Designing a minibinder for a KTSC domain-containing protein

The target is a KTSC domain-containing protein from Burkholderiaceae, possibly one domain of the full protein.

Target sequence: MQPYRNVAGNSGVTAFEILRDGIRVRFADGRTYLYTYRESGRTHVEQMKQRARAGRGLSSYISQTHVPYADKTDRRHD

Starting minibinder sequence: MNMRELGLLLSEEEAKEVIQFFMNLIEILYDIKDLMEERAGDSPEGRRAIARIEAFIKAVMEEHTDFQEGLAEKRRRQQ

Here is the predicted structure of the unmutated complex.
Amino acid sequence: MQPYRNVAGNSGVTAFEILRDGIRVRFADGRTYLYTYRESGRTHVEQMKQRARAGRGLSSYISQTHVPYADKTDRRHD
Amino acid sequence: MNMRELGLLLSEEEAKEVIQFFMNLIEILYDIKDLMEERAGDSPEGRRAIARIEAFIKAVMEEHTDFQEGLAEKRRRQQ
Repeated sequence: MQPYRNVAGNSGVTAFEILRDGIRVRFADGRTYLYTYRESGRTHVEQMKQRARAGRGLSSYISQTHVPYADKTDRRHD
Repeated sequence: MNMRELGLLLSEEEAKEVIQFFMNLIEILYDIKDLMEERAGDSPEGRRAIARIEAFIKAVMEEHTDFQEGLAEKRRRQQ
């Protein structure tokens, strides 16, 4: 994953990974969510990719629009 | 009236309709862009058409963002 810039300094997102048909997002609590075209919709995934690359607005987009995820991974040793 | 102002104005029920319109439109535009890339991406005319649709997608996504921000502000005011 690559670091999320967090330009505003107030995001709970720490890292992301751009995939062909999705995006993986890691949050400060150590949880990682996978969003895909199939499960989340292409509009949401592309909106999220744009924000991830910009380092701004990703967490608020997810929370405001309630983007469904395809998978969630918890870190055991957080 | 811009999309942010519209998001501030509309009821939750009306906002759902506008959001669904944006979701459908952006998805269709991406489908068209994918087809253009497959069929015409190697020609100068194809590349120009792809650049135009990319610019339009960007503009529509910005309007969607503005609407969502207005809606979020409306919801905050109603708490």

Every structure and every effect on binding described here is a computer prediction rather than a measurement.

What does Arg75→Ile do in the binder's third helix?

Result: Predicted binding is reduced from that of the starting design. Arg75 only grazes the target's Gln64, yet with isoleucine the binder has no reliable placement on the target. So faint a contact does not explain the loss.

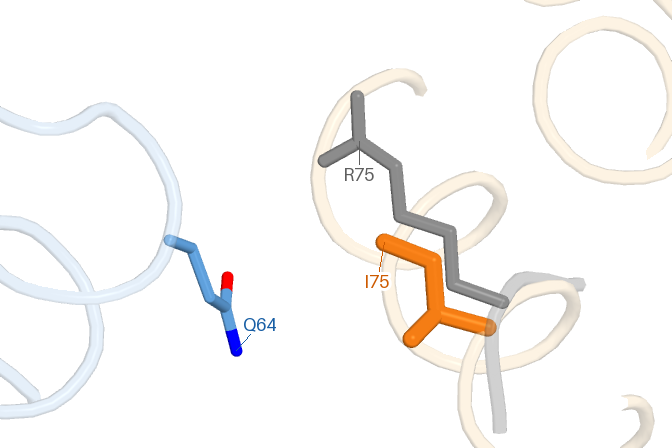
Arg75→Ile near the target's Gln64, overlaid on the earlier pose, with the old side chain in gray, the new one in orange and target residues in blue. Each close-up shows one of several predicted models, with close polar atoms joined by dashes; the text follows the consensus of the predictions, so the two can differ.

How does Tyr30→Lys fare in the binder's second helix?

Result: This mutant has reduced predicted binding. Tyr30 rests against the target's Arg42 and Glu46, whereas the lysine mutant finds no dependable pose. Lysine could in principle pair with Glu46, but it may also be repelled by Arg42.

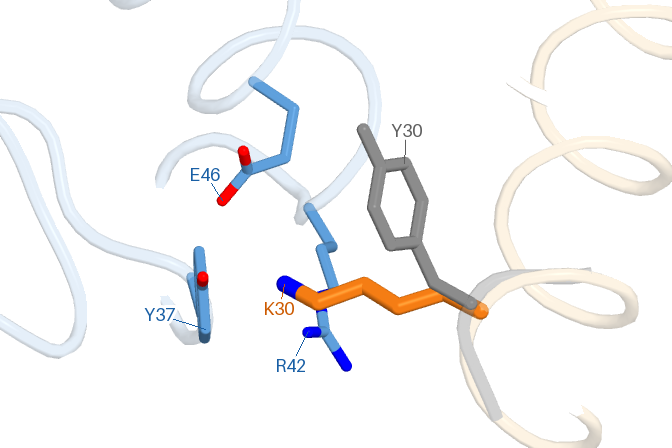
Tyr30→Lys, overlaid on the earlier pose, with the target's Tyr37, Arg42 and Glu46.

What about Tyr30→Ser at the same position?

Result: Predicted binding is again reduced, and the binder's placement is uncertain. Serine is small and polar, and probably offers too little surface to replace the ring's contact with the target's Arg42 and Glu46.

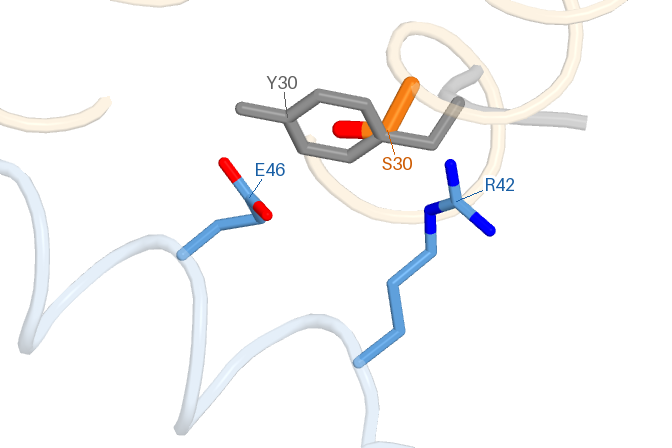
Tyr30→Ser with the target's Arg42 and Glu46.

What follows from Met23→Leu, earlier in the binder's second helix?

Result: The substitution reduces predicted binding. Met23 lies against the target's Thr43 and His44, with a backbone hydrogen bond to Thr43, while the mutant cannot be placed with confidence. Leucine is also hydrophobic, but its shorter, branched chain may not reach the same surface.

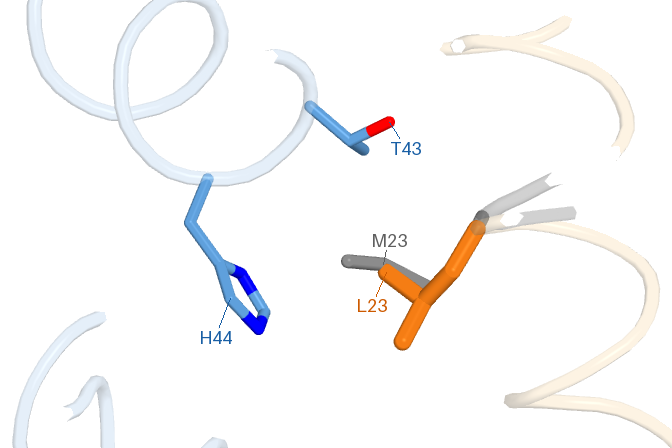
Met23→Leu with the target's Thr43 and His44.

How does the binder respond to Glu27→Asp, one helical turn along?

Result: Predicted binding is reduced. Glu27 makes only glancing contact with the target's Thr43, and the aspartate mutant has no trustworthy pose. The charge is kept and little contact is at stake, so the cause is unclear.

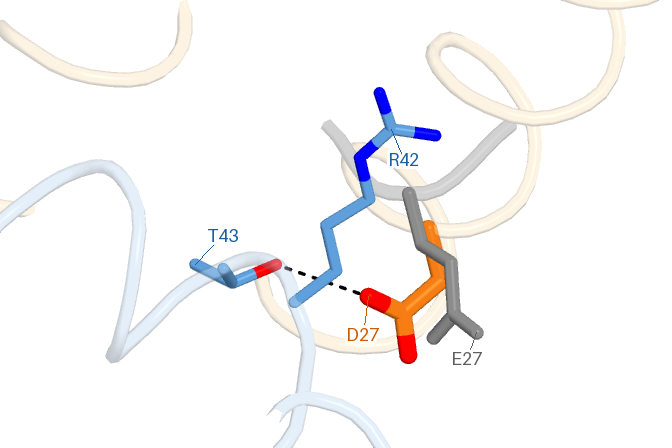
Glu27→Asp with the target's Arg42 and Thr43.

What happens with Tyr30→Trp in the binder?

Result: Reduced binding is predicted. Where tyrosine meets the target's Arg42 and Glu46, tryptophan leaves the binder without a well-defined position. Aromatic character alone seems insufficient, and the double ring may be too bulky here. The starting design remains the best design so far.

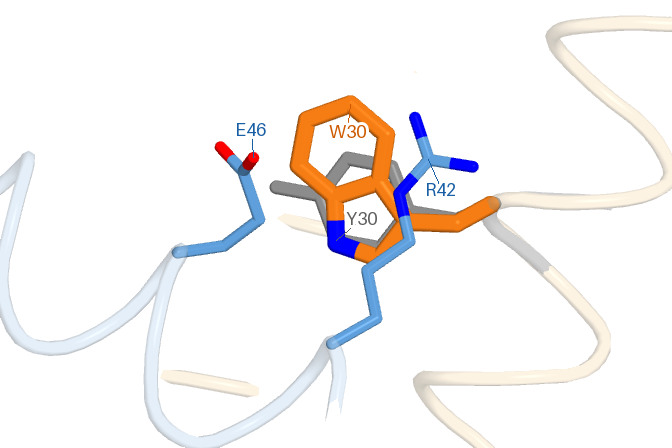
Tyr30→Trp, overlaid on the earlier pose, with the target's Arg42 and Glu46.

And with Tyr30→Leu?

Result: Predicted binding is greatly improved, and this mutant becomes the best design so far. The pose shifts, with Leu30 sitting against the target's Thr43 instead of Arg42 and Glu46. The binder's Met23 and Ile26 both leave Thr43, Met23 giving up its backbone hydrogen bond, and they reach the target's Tyr61 and Gln47, respectively. The binder's Met61 gains contact with the target's Gln50.

A medium-sized hydrophobic side chain may let the helix settle in a way that the larger rings, charged lysine and small serine do not.

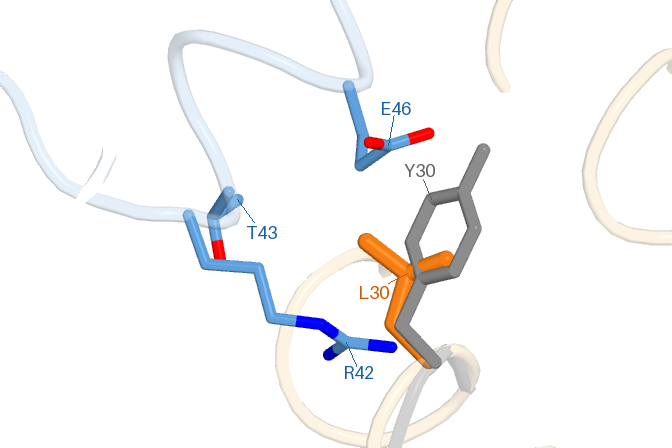
Tyr30→Leu, with the old binder overlaid on the new pose, beside the target's Arg42, Thr43 and Glu46.

With Leu30 in place, what does Met23→Tyr do to the binder?

Result: Predicted binding is essentially unchanged, so methionine stays. Met23 touches the target's His44 and Tyr61, while tyrosine touches Thr43 and His44, and the binder's Glu27 also comes against Thr43. This looks like an even trade between long side chains with ample nonpolar surface.

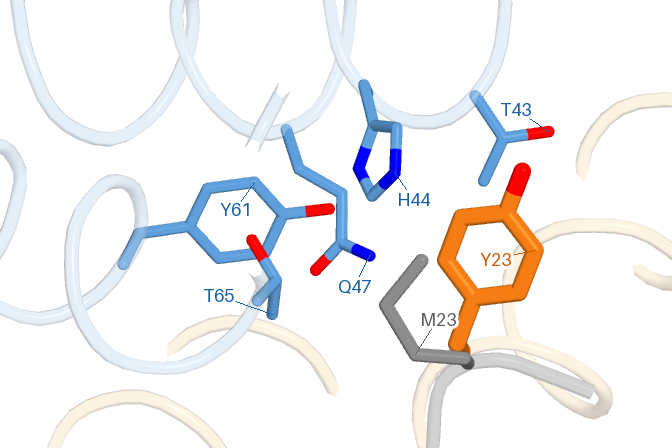
Met23→Tyr with the target's Thr43, His44, Gln47, Tyr61 and Thr65.

How does Met23→Gln compare at that binder position?

Result: Predicted binding is sharply reduced, and no reliable pose emerges. Glutamine is about as long as methionine, but its polar amide may be a poor partner for the rings of the target's His44 and Tyr61. Taken with leucine and tyrosine, this suggests a need for both reach and nonpolar surface.

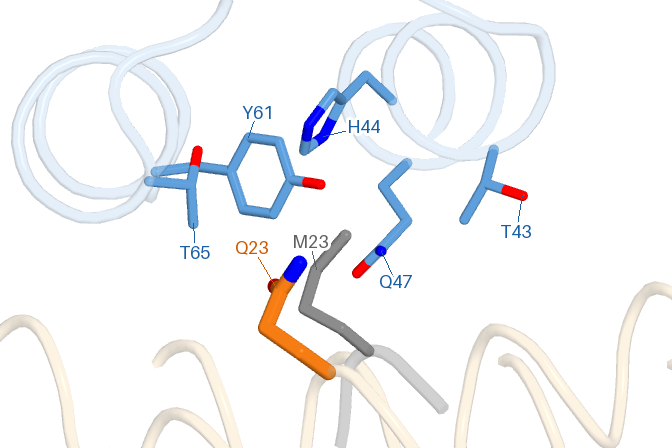
Met23→Gln with the target's Thr43, His44, Gln47, Tyr61 and Thr65.

What is the effect of Thr65→Asp in the binder's third helix?

Result: Predicted binding is about the same, and threonine is kept. Thr65 hydrogen bonds to the target's Arg51 and leans on Arg56, whereas aspartate lies against Arg51 and forms a salt bridge with it. The binder's His64 loses its own hydrogen bond to Arg51, which may offset that gain. The second helix also adjusts: Met23 and Ile26 return to the target's Thr43, Met23 leaves Tyr61, and Leu30 moves from Thr43 to Glu46.

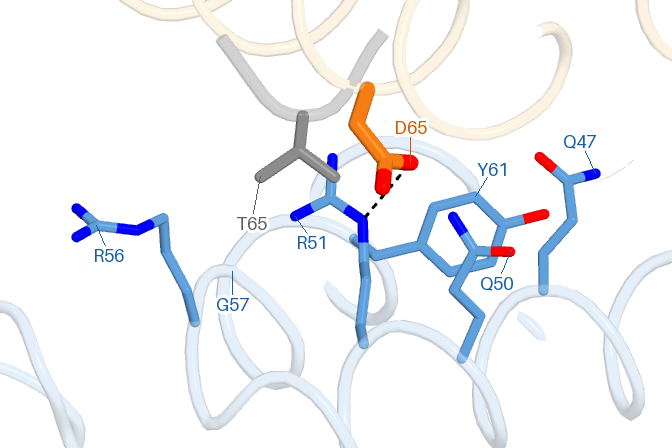
Thr65→Asp with target residues including Gln47, Arg51 and Arg56.

What comes of Asp31→Pro in the binder's second helix?

Result: The mutant shows improved predicted binding and becomes the best design so far. Asp31 forms a salt bridge with the target's Arg42, which proline merely brushes. Meanwhile the binder's Ile26 and Glu27 come against the target's Thr43, Glu27 hydrogen bonds to it, and Leu30 moves off it.

Proline lacks the backbone hydrogen that a regular helix uses, so it usually disrupts one. Here a local distortion may position the preceding turn well enough to outweigh the lost salt bridge.

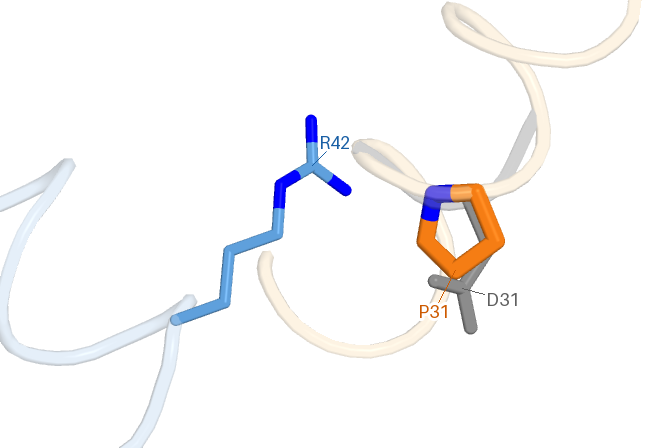
Asp31→Pro with the target's Arg42.

With Leu30 and Pro31 carried forward, how does Met61→Tyr fare in the binder's third helix?

Result: Predicted binding is greatly reduced. Met61 nestles against the target's Gln47 and Gln50, but the tyrosine mutant has no convincing pose. A rigid ring probably cannot follow this helical surface as flexible methionine does.

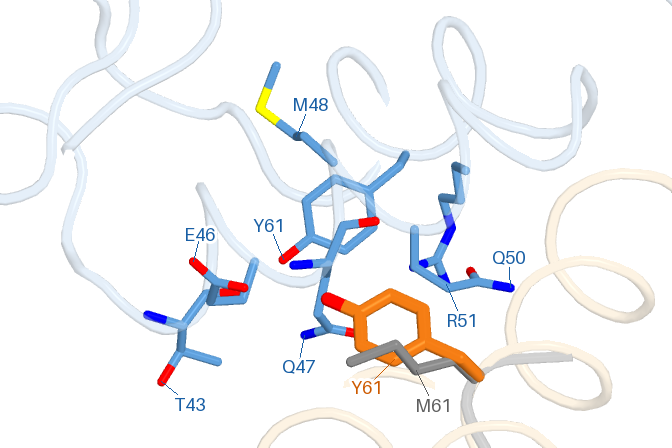
Met61→Tyr, overlaid on the earlier pose, with target residues including Glu46, Gln47, Gln50 and Arg51.

What does Glu69→Asn do further along that binder helix?

Result: It causes a large reduction in predicted binding. Glu69 hydrogen bonds to the target's Ser60, while asparagine only skims Ser60 and the loop residues Arg56 and Gly57. The shorter side chain seems unable to hold that bond, and losing a negative charge near Arg56 may add to the cost.

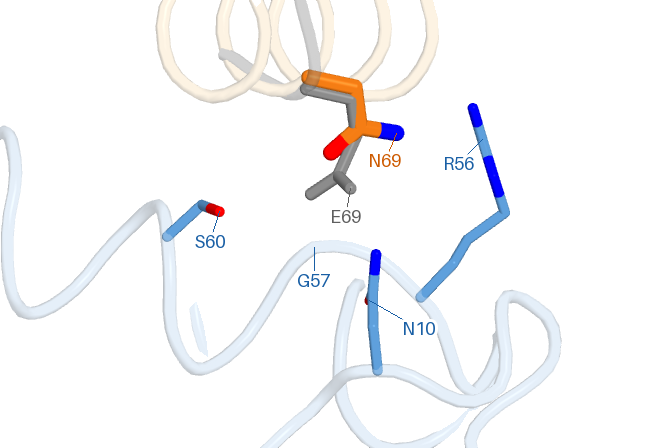
Glu69→Asn with the target's Asn10, Arg56, Gly57 and Ser60.

What happens when Glu27→Arg reverses a charge on the binder?

Result: Predicted binding is strongly reduced. Glu27 now touches and hydrogen bonds to the target's Thr43, and with arginine the binder's placement becomes uncertain. Arginine cannot accept a hydrogen bond as a carboxylate does, and its charge may be unwelcome near the target's Arg42.

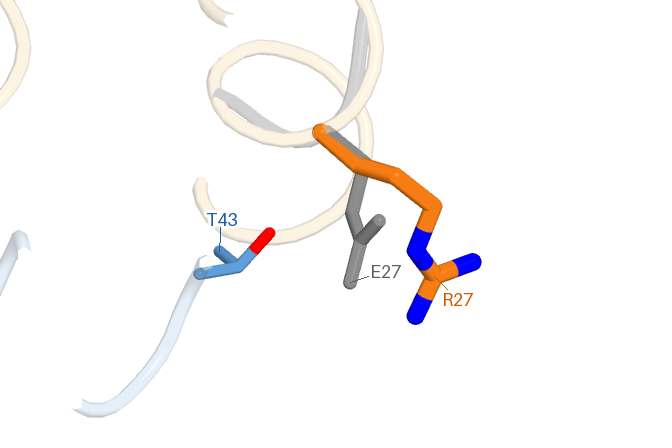
Glu27→Arg, overlaid on the earlier pose, with the target's Thr43.

What does Glu27→Asp do now that the binder has Leu30 and Pro31?

Result: There is no appreciable change in predicted binding, and glutamate stays. Aspartate keeps both the close contact and the hydrogen bond with the target's Thr43. The same substitution is unfavorable in the starting design, so its effect appears to depend on how the helix sits.

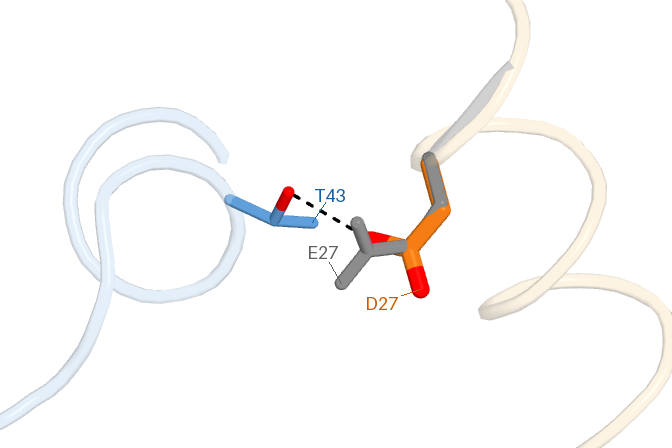
Glu27→Asp with the target's Thr43.

How does the binder take Met61→Phe?

Result: Predicted binding is reduced. Phenylalanine lies against the target's Gln50 and Arg51 instead of Gln47 and Gln50. The binder's Glu69 exchanges its hydrogen bond to the target's Ser60 for a salt bridge with Arg56, and the binder's Lys33 is no longer close to the like-charged Arg42. Those last two changes look helpful but apparently do not compensate. As with tyrosine, a ring seems to fit less well than methionine.

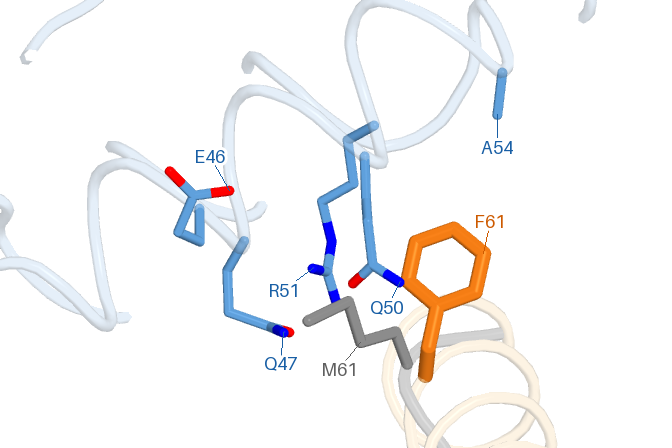
Met61→Phe with the target's Glu46, Gln47, Gln50, Arg51 and Ala54.

What about Arg75→Gln in the binder's third helix?

Result: Predicted binding is effectively unchanged, and arginine is retained. Arg75 just grazes the target's Gln64, and glutamine makes no lasting contact with the target. This peripheral position may simply suit polar residues better than isoleucine, although isoleucine was tried in the starting design.

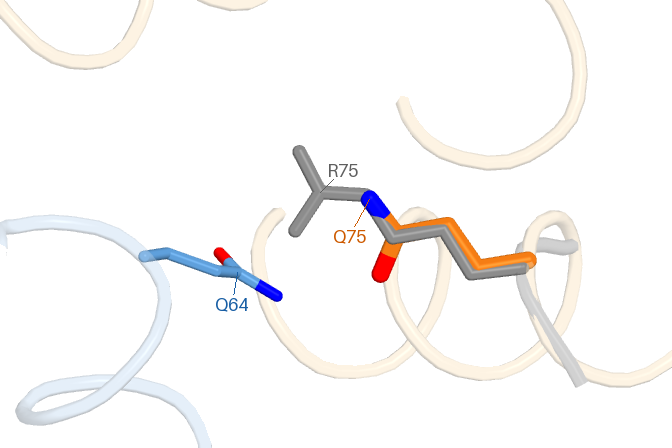
Arg75→Gln with the target's Gln64.

What follows from Ile26→Leu in the binder's second helix?

Result: Predicted binding is heavily reduced. Ile26 touches both Thr43 and Gln47 of the target, while leucine keeps only Gln47. The two side chains have the same atoms, so shape is the likely cause: isoleucine branches nearer the backbone, which may let it span both residues.

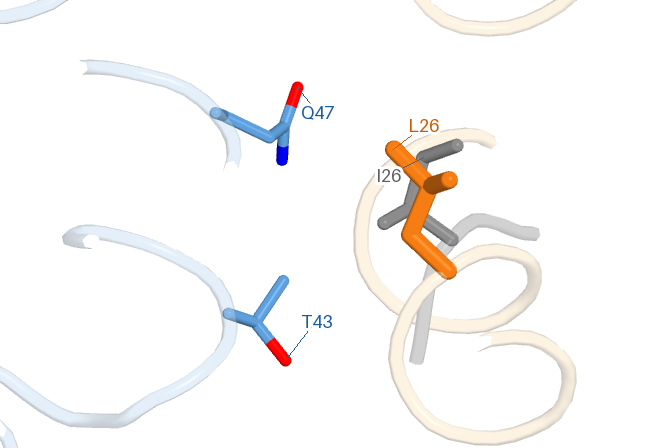
Ile26→Leu with the target's Thr43 and Gln47.

What does His64→Gln do in the binder's third helix?

Result: Predicted binding is improved, and the substitution is kept. His64 hydrogen bonds to the target's Arg51 and rests on Tyr61, whereas glutamine hydrogen bonds to the target's Gln47. The binder's Gln68 also loses a hydrogen bond to Arg51, and its Glu27 no longer presses against the target's Thr43, though their hydrogen bond remains. A flexible amide may pair well with Gln47, but the contacts alone do not account for the gain.

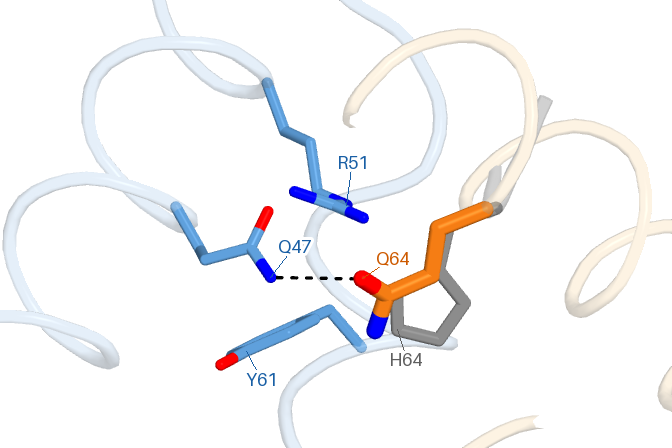
His64→Gln with the target's Gln47, Arg51 and Tyr61.

The best design overall carries Tyr30→Leu, Asp31→Pro and His64→Gln. Its predicted binding is greatly improved over the start, and its interface is modelled with confidence.

Final sequence: MNMRELGLLLSEEEAKEVIQFFMNLIEILLPIKDLMEERAGDSPEGRRAIARIEAFIKAVMEEQTDFQEGLAEKRRRQQ

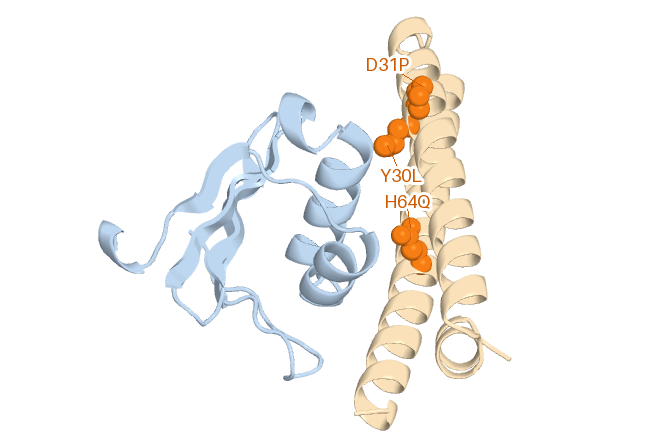
The whole final complex, with the target in pale blue, the binder in pale orange and the side chains that differ from the start as orange spheres.

What does this target want from a binder?

The predictions favor well-fitted hydrophobic side chains along the target helix running from Arg42 to Arg51. On the binder, that means isoleucine at 26 against the target's Thr43 and Gln47, leucine at 30 against Glu46, and flexible methionine at 61 against Glu46, Gln47 and Gln50. Binder position 23 favors reach and nonpolar surface: methionine meets the target's Tyr61, and tyrosine is tolerated. Proline at 31 helps in this pose, though it is no general recipe for helices.

Around this core, the predictions favor polar partners: an acid at binder position 27 for the target's Thr43, glutamine at 64 for Gln47, threonine or aspartate at 65 for Arg51, and glutamate at 69 for Ser60. The final model also has salt bridges from the binder's Asp34 and Asp66 to the target's Arg42 and Arg56, respectively, and the binder's Gln68 and Leu71 against the target's Gln64, although none of these positions was varied.

The predictions argue against aromatic rings at binder positions 30 and 61, lysine or serine at 30, leucine at 23 or 26, glutamine at 23, arginine at 27, asparagine at 69 and isoleucine at 75. Some of these were tried only in the starting design, and a substitution's predicted effect can change as the binder does.